The binder covers a stretch of helices and connecting loops on a potential acrAB operon repressor from Rhizobiaceae, a surface where charged and polar side chains mix with a few nonpolar ones. It is a 71-residue minibinder that meets this surface with its first and third helices.

Target sequence: MRPTKEQANQNRQRIIDTAGKLFREKGIHAVGVDDVMKGAGLTHGGFYGHFKSKGDLAAEALSHAMDESLRSEQDYPSLAALAETYLSKAHRDETENGCTVASLGPELARLPSGKRGVIASYIRKRIGQVEALQEKTGGKADRGKAIADLSSLVGALVMARAVDDEALSDEILAETIRIIGSNR

Starting binder sequence: MTQEELMKEVKREIPDFWANVPSMTAADVRAEIKKAKEMKKTANSETKQHLFPFLSALKYHLEKKEAEEAA

Folding the sequences together gives this model.
Amino acid sequence: MRPTKEQANQNRQRIIDTAGKLFREKGIHAVGVDDVMKGAGLTHGGFYGHFKSKGDLAAEALSHAMDESLRSEQDYPSLAALAETYLSKAHRDETENGCTVASLGPELARLPSGKRGVIASYIRKRIGQVEALQEKTGGKADRGKAIADLSSLVGALVMARAVDDEALSDEILAETIRIIGSNR
Amino acid sequence: MTQEELMKEVKREIPDFWANVPSMTAADVRAEIKKAKEMKKTANSETKQHLFPFLSALKYHLEKKEAEEAA
């Protein structure tokens, strides 16, 4: 039986949500269309009714994840609070629910240039978030420092996830939180 | 509880946590984690996007408070 328009839209959204989590967890290259459809609880035959390719799905799923992240942005009291939240062990250990840039950095750069505009918009807004937090705690906005702090947050998460030395991983998180939270 | 009511609760809880965290005990933070996990069970995708970083913050501060209380 052919699904209703409402059911087809719901199925499409489930595919997008599932793909976003799987891509962040495993990388785009390691996730097949069948994996996404299985994870969404749908038959594999319905994929091409929704998307032309895995690449089109990836672009849409990542754009959606970035938009959701911006809409759910917490009003942190300080840059320290942001760093504590972002570099938490919970965020390190739950890649599928975490930062798209940290999870997929190099693969984002391989997306077609016409599909990467959302990445620049996302990064620009995150830089602005850090600048606003600088001002909230009595400082002046310093765009260069905001970029460096954002880069350090993302880099620390990537490195802490990559190393198989738990003590080093914890040290990377803790020391980056300390330095960024000192507002220096 | 409707999704609208749940989102309003989550948006109230987050700033309350940040205002109160200096005076909270580990037990207080554990209670907040339990509450946030219950909300997550029925939360839609949008509400879960707010809850994930909140749970991250809660778990970070639980660990710190447990260490302080053990010292």

All structures and outcomes here come from computer prediction, with nothing measured in an experiment. Each variant changes the template, meaning the best binder so far, and is compared with it.

## Variant 1: E63N

E63, on the binder's third helix, forms a salt bridge with target K89; what does E63N do? The variant is predicted to bind far more weakly, with no reliable placement on the target. Asparagine is shorter and neutral, so losing the charge pair is the likely cause.

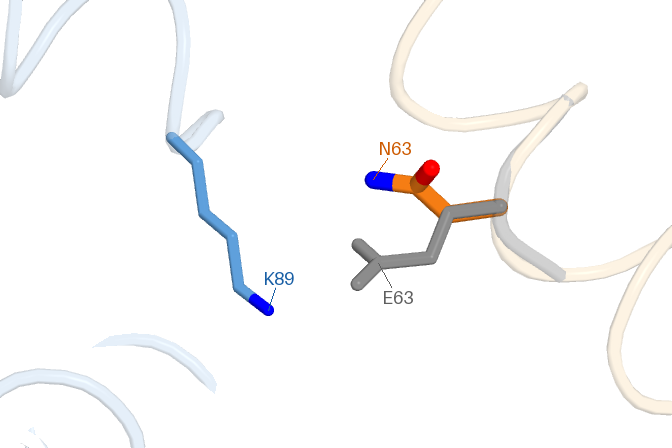
E63N near target K89, with the old side chain gray, the new one orange and target residues blue. Here and below, any dashes link polar atoms that lie close in one sampled model; the discussion ignores those that don't recur across predictions.

## Variant 2: W18V

On the binder's first helix, W18 hydrogen-bonds to target Q74 and lies against Q74, Y76, P77 and A81; how does W18V fare? Predicted binding is far weaker, and the binder's position becomes uncertain. Valine has no side-chain hydrogen-bond donor and is probably too small to cover this patch.

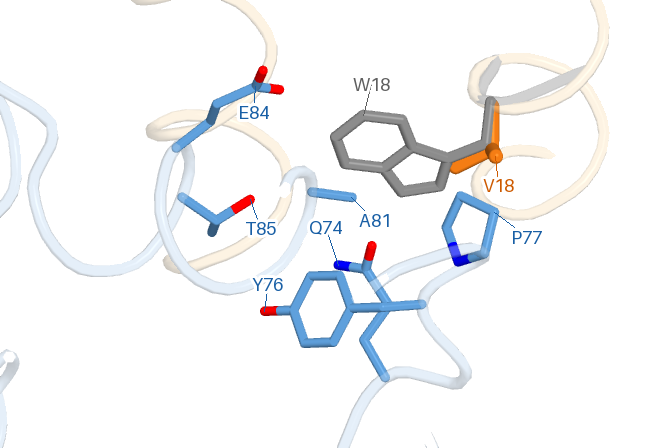
W18V with target Q74, Y76, P77 and A81.

## Variant 3: A57D

Binder A57, on the third helix, rests against target T85; what follows from A57D? This variant is predicted to bind much more weakly and finds no dependable fit. A snug site probably cannot accommodate a larger, charged group that prefers water.

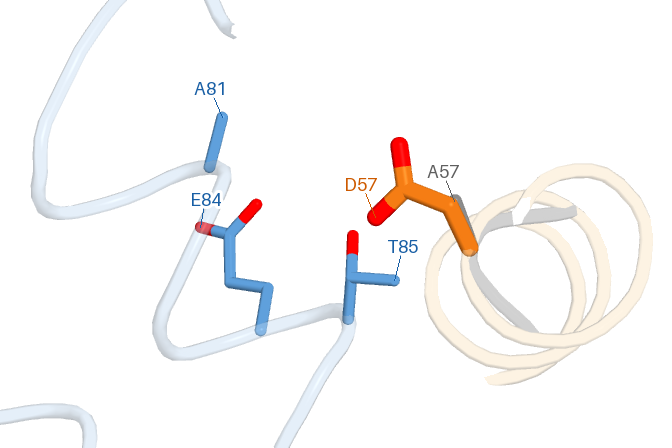
A57D beside target A81, E84 and T85.

## Variant 4: P53N

P53, in the binder's third helix, only grazes target Q74, Y76 and T85; what does P53N bring? The variant is predicted to bind more tightly and becomes the template. N53 hydrogen-bonds to the side chain and backbone of target S72, and its own backbone bonds to target Q74. Binder Q49 also gains contact with target S72 and a bond to the backbone of target N97. Asparagine probably suits this polar site because it offers donors that proline lacks.

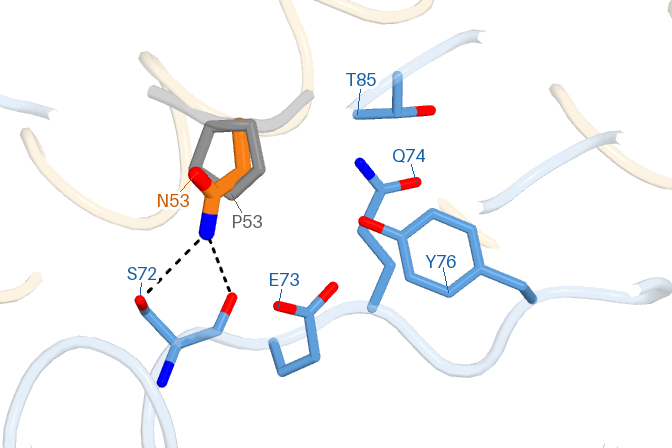
P53N with target S72, E73 and Q74.

## Variant 5: H50K

Binder H50 sits against target S72; what is the effect of H50K? Predicted binding is about the same, and the template keeps H50. K50 still touches target S72 and bonds to the backbone of E73, while binder N53 swaps its bonds to S72 for one to target E73. The gains and losses may cancel.

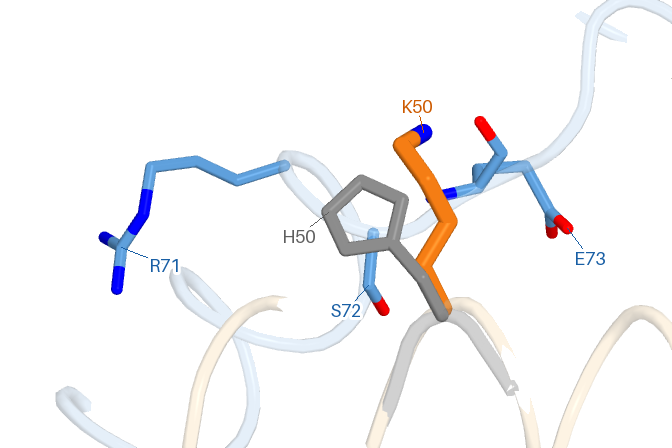
H50K beside target R71, S72 and E73.

## Variant 6: Y60W/E63N

Binder Y60 touches target E84 and I177, and binder E63 pairs with target K89; how does Y60W/E63N compare? It is predicted to bind far more weakly, with no trustworthy arrangement of the complex. Since E63N did similar damage alone, the effect of tryptophan remains unknown.

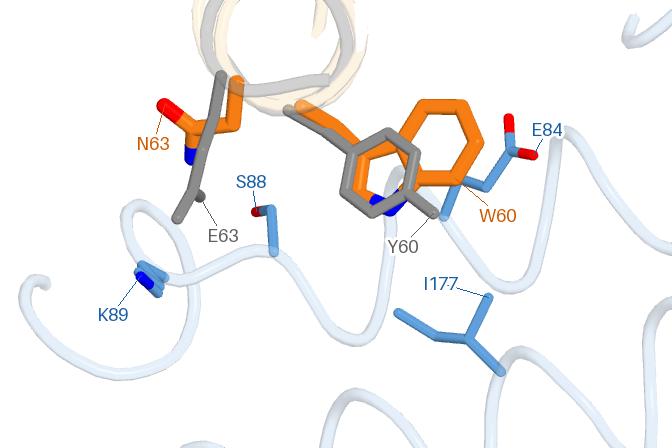
Y60W/E63N with target E84, S88, K89 and I177.

## Variant 7: W18S/E46R

Binder W18 covers the target patch from Q74 to A81, while binder E46 just brushes target E68; what does W18S/E46R do? Modelled binding weakens greatly, and no clear binding position emerges. Losing the large ring is a plausible cause, given W18V, but arginine may contribute too.

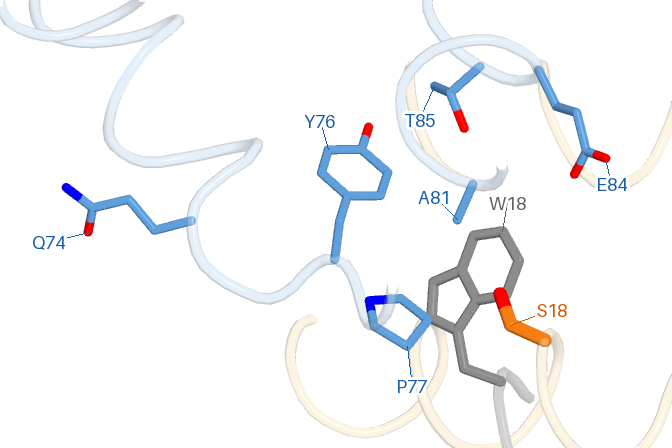
W18S with target Q74, Y76, P77 and A81.

## Variant 8: E63D

What happens when E63D shortens the binder's salt-bridge partner for target K89? The variant is predicted to bind more weakly, though the drop is smaller than for E63N. D63 scarcely reaches the lysine, and the bridge is gone. Both length and charge appear to matter here.

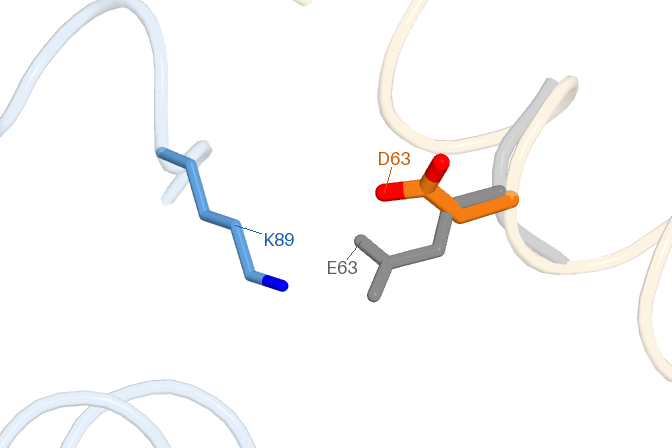
E63D near target K89.

## Variant 9: E46D

E46, early in the binder's third helix, has only marginal contact with target E68; how does E46D fare? Predicted binding is far weaker. D46 forms a salt bridge with target R71 but also sits close to the negative charge of target E68. That repulsion may outweigh the new attraction.

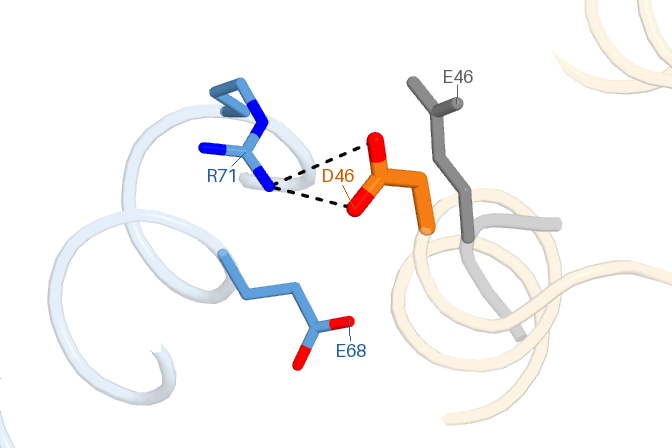
E46D with target E68 and R71.

## Variant 10: F52L/Y60A

Binder F52 lies against target H91, E94 and N97, and binder Y60 against target E84 and I177; what comes of F52L/Y60A? The variant is predicted to bind more weakly. Both smaller residues merely skim the target, and binder Q49, A57 and H61 lose interactions too. Binder K59 gains contacts with target A90 and E94, and binder E63 bonds to the backbone of target K89. These apparently cannot replace the aromatic packing, though the cost of each change is unresolved.

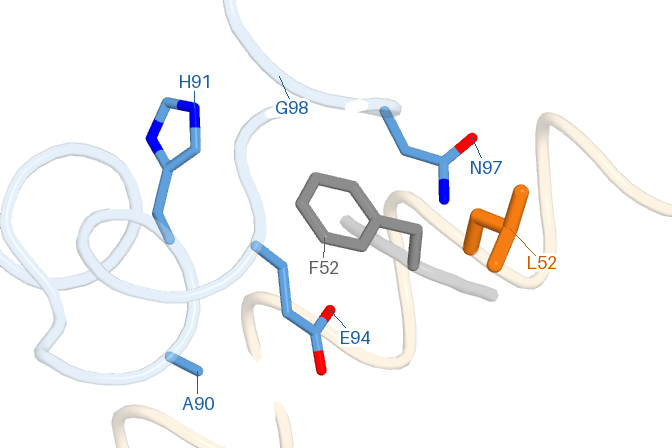
F52L with target H91, E94 and N97.

## Variant 11: I14L

I14, on the binder's first helix, leans on target Q74; what does I14L do? This variant is predicted to bind much more weakly and cannot be placed with confidence. Leucine is the same size but branches differently, so shape may matter, although the contact alone does not explain so large a loss.

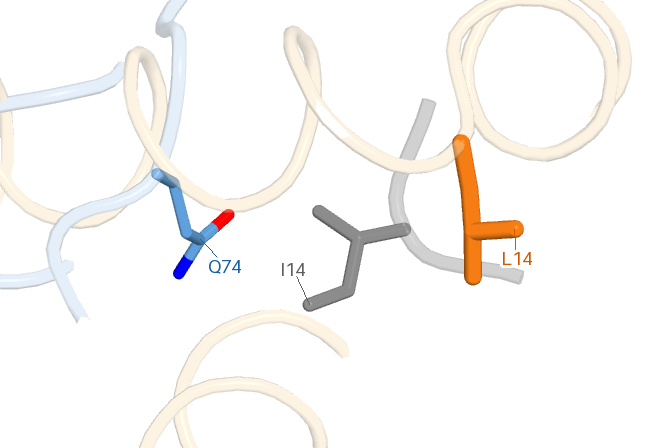
I14L beside target Q74.

## Variant 12: S56K

S56, midway along the binder's third helix, hardly reaches target T85, S88, A90 and H91; how does S56K compare? It is predicted to bind more tightly, so K56 joins N53 in the template. The lysine lies against target T85 and H91, suggesting that its length fills a gap. Nearby, binder K59 meets target A90, binder F52 leaves target H91, and binder N53 shifts a hydrogen bond from target S72 to E73.

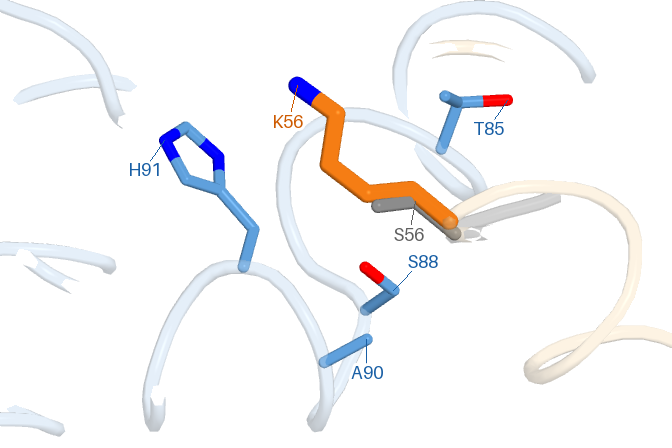
S56K with target T85, S88, A90 and H91.

## Variant 13: I14Q/F52Y

Binder I14 touches target Q74, and binder F52 now touches target E94 and N97; what follows from I14Q/F52Y? Computed binding is far weaker, with no settled placement. Both changes add polarity to nonpolar side chains. The I14L result makes position 14 a suspect, but neither change is tested alone.

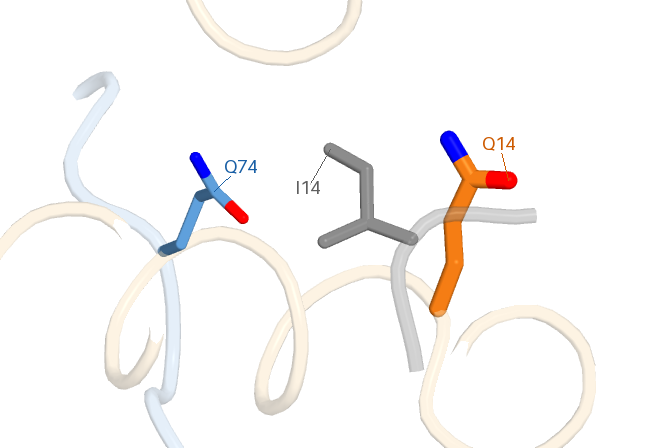
I14Q beside target Q74.

## Variant 14: Q49K

Binder Q49 nestles against target E68 and S72; what is the effect of Q49K? The variant is predicted to bind far more weakly, and its contacts cannot be read reliably. Lysine could in principle pair with target E68, but target R71 is also nearby, and this mixed site may suit a neutral amide better.

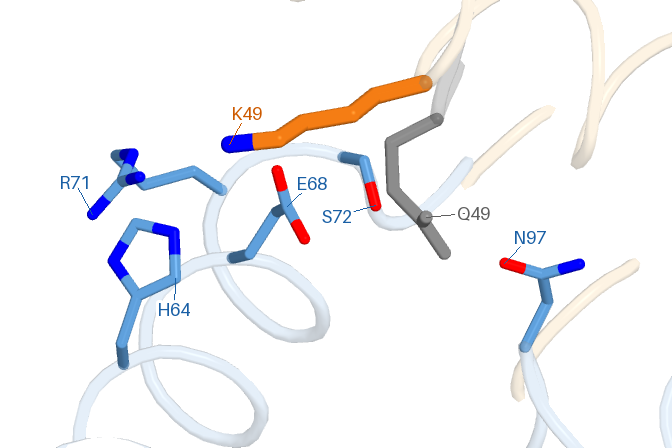
Q49K with target E68, R71, S72 and N97.

## Variant 15: I14L/K56Y

With binder I14 against target Q74 and binder K56 against target T85 and H91, how does I14L/K56Y fare? Predicted binding falls sharply, leaving the complex poorly defined. I14L alone did the same to an earlier template, so this says little about tyrosine at position 56.

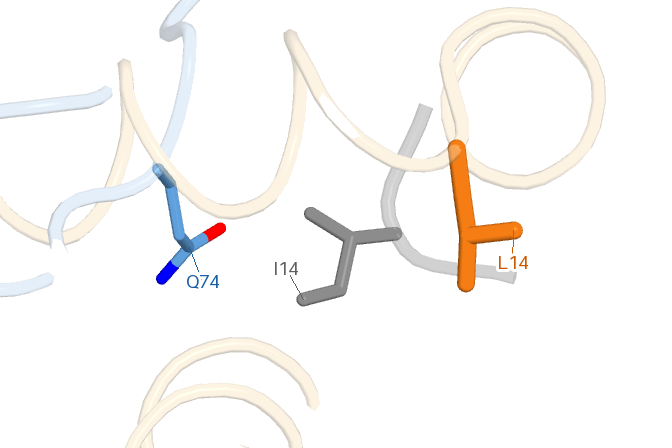
I14L near target Q74.

## Variant 16: H50D/F52H

Binder H50 bonds to the backbone of target R71 and touches S72, while binder F52 meets target E94 and N97; what does H50D/F52H do? The variant is predicted to bind much more weakly, without a convincing fit. Aspartate cannot donate a side-chain hydrogen bond, and histidine is more polar than phenylalanine. Either or both could be responsible.

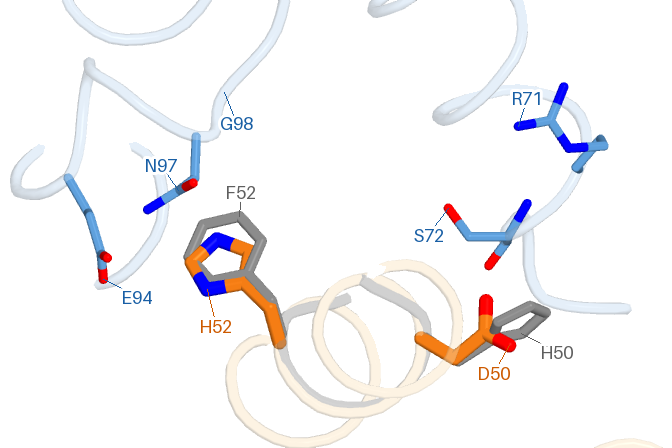
H50D/F52H with target R71, S72, E94 and N97.

## Variant 17: W18L/Q49S

Binder W18 bonds to target Q74 and covers Y76, P77 and A81, while binder Q49 touches target E68 and S72; what comes of W18L/Q49S? Binding is predicted to be far weaker. L18 retains only target P77, and S49 hydrogen-bonds to target E68 but leaves S72. The shrunken contact at position 18 is a likely contributor, in line with W18V, though serine may share the blame.

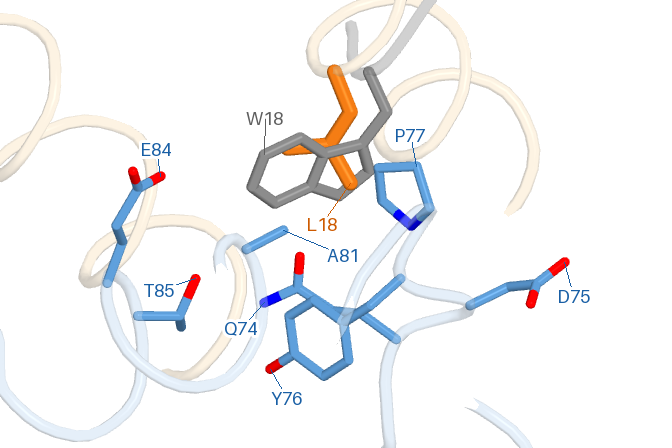
W18L with target Q74, Y76, P77 and A81.

## Variant 18: P15K/K56F

P15, on the binder's first helix, has no persistent target contact, and binder K56 touches target T85 and H91; how does P15K/K56F compare? It is predicted to bind more tightly, and both changes enter the template. F56 lies against target A90, H91 and E94, while K15 makes no lasting contact. Binder K59 gains a salt bridge with target E94, and binder N53 trades its bond to target E73 for one to S72. The ring's broad packing is a plausible reason, but an indirect effect of replacing proline cannot be separated from it.

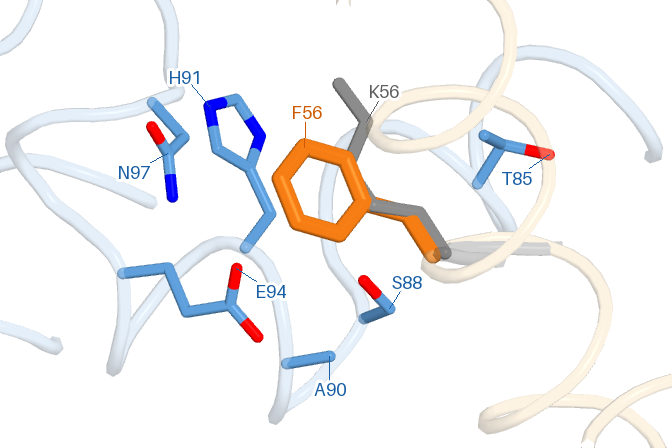
K56F with target A90, H91 and E94.

## The resulting design

The best design overall is P15K/P53N/S56F, which is predicted to bind far more tightly than the starting binder.

Final binder sequence: MTQEELMKEVKREIKDFWANVPSMTAADVRAEIKKAKEMKKTANSETKQHLFNFLFALKYHLEKKEAEEAA

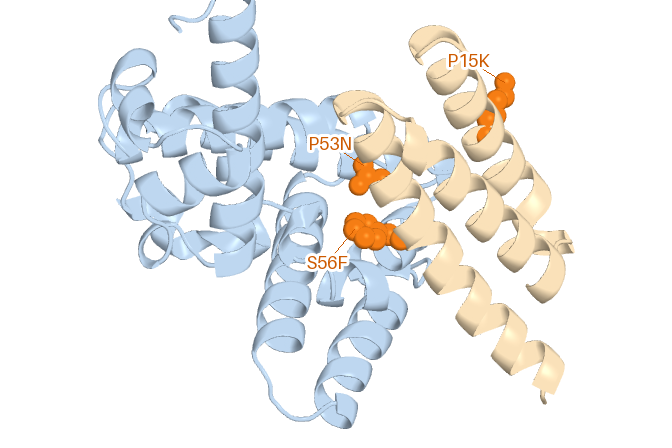
The whole final complex, with the target pale blue, the binder pale orange and side chains that differ from the start as orange spheres.

On the binder's first helix, the predictions favor tryptophan at 18, spanning target Q74, Y76, P77 and A81, and isoleucine at 14 beside target Q74. On the third helix, they favor asparagine at 53 to hydrogen-bond around target S72, supported by glutamine at 49 and histidine or lysine at 50. Position 56 does better with a side chain large enough to reach target H91: lysine improves on serine, and phenylalanine, tested only alongside K15, appears in the best design. Alanine suits position 57 against target T85, and glutamate at 63 has the charge and length to meet target K89. The aromatic pair F52 and Y60 seems worth keeping, although neither is changed alone.

The predictions argue against shrinking binder W18, shortening binder E63, or placing aspartate at 57 or lysine at 49. They also warn against assuming that a similar residue is a safe substitute, since I14L and E46D each greatly weaken modelled binding.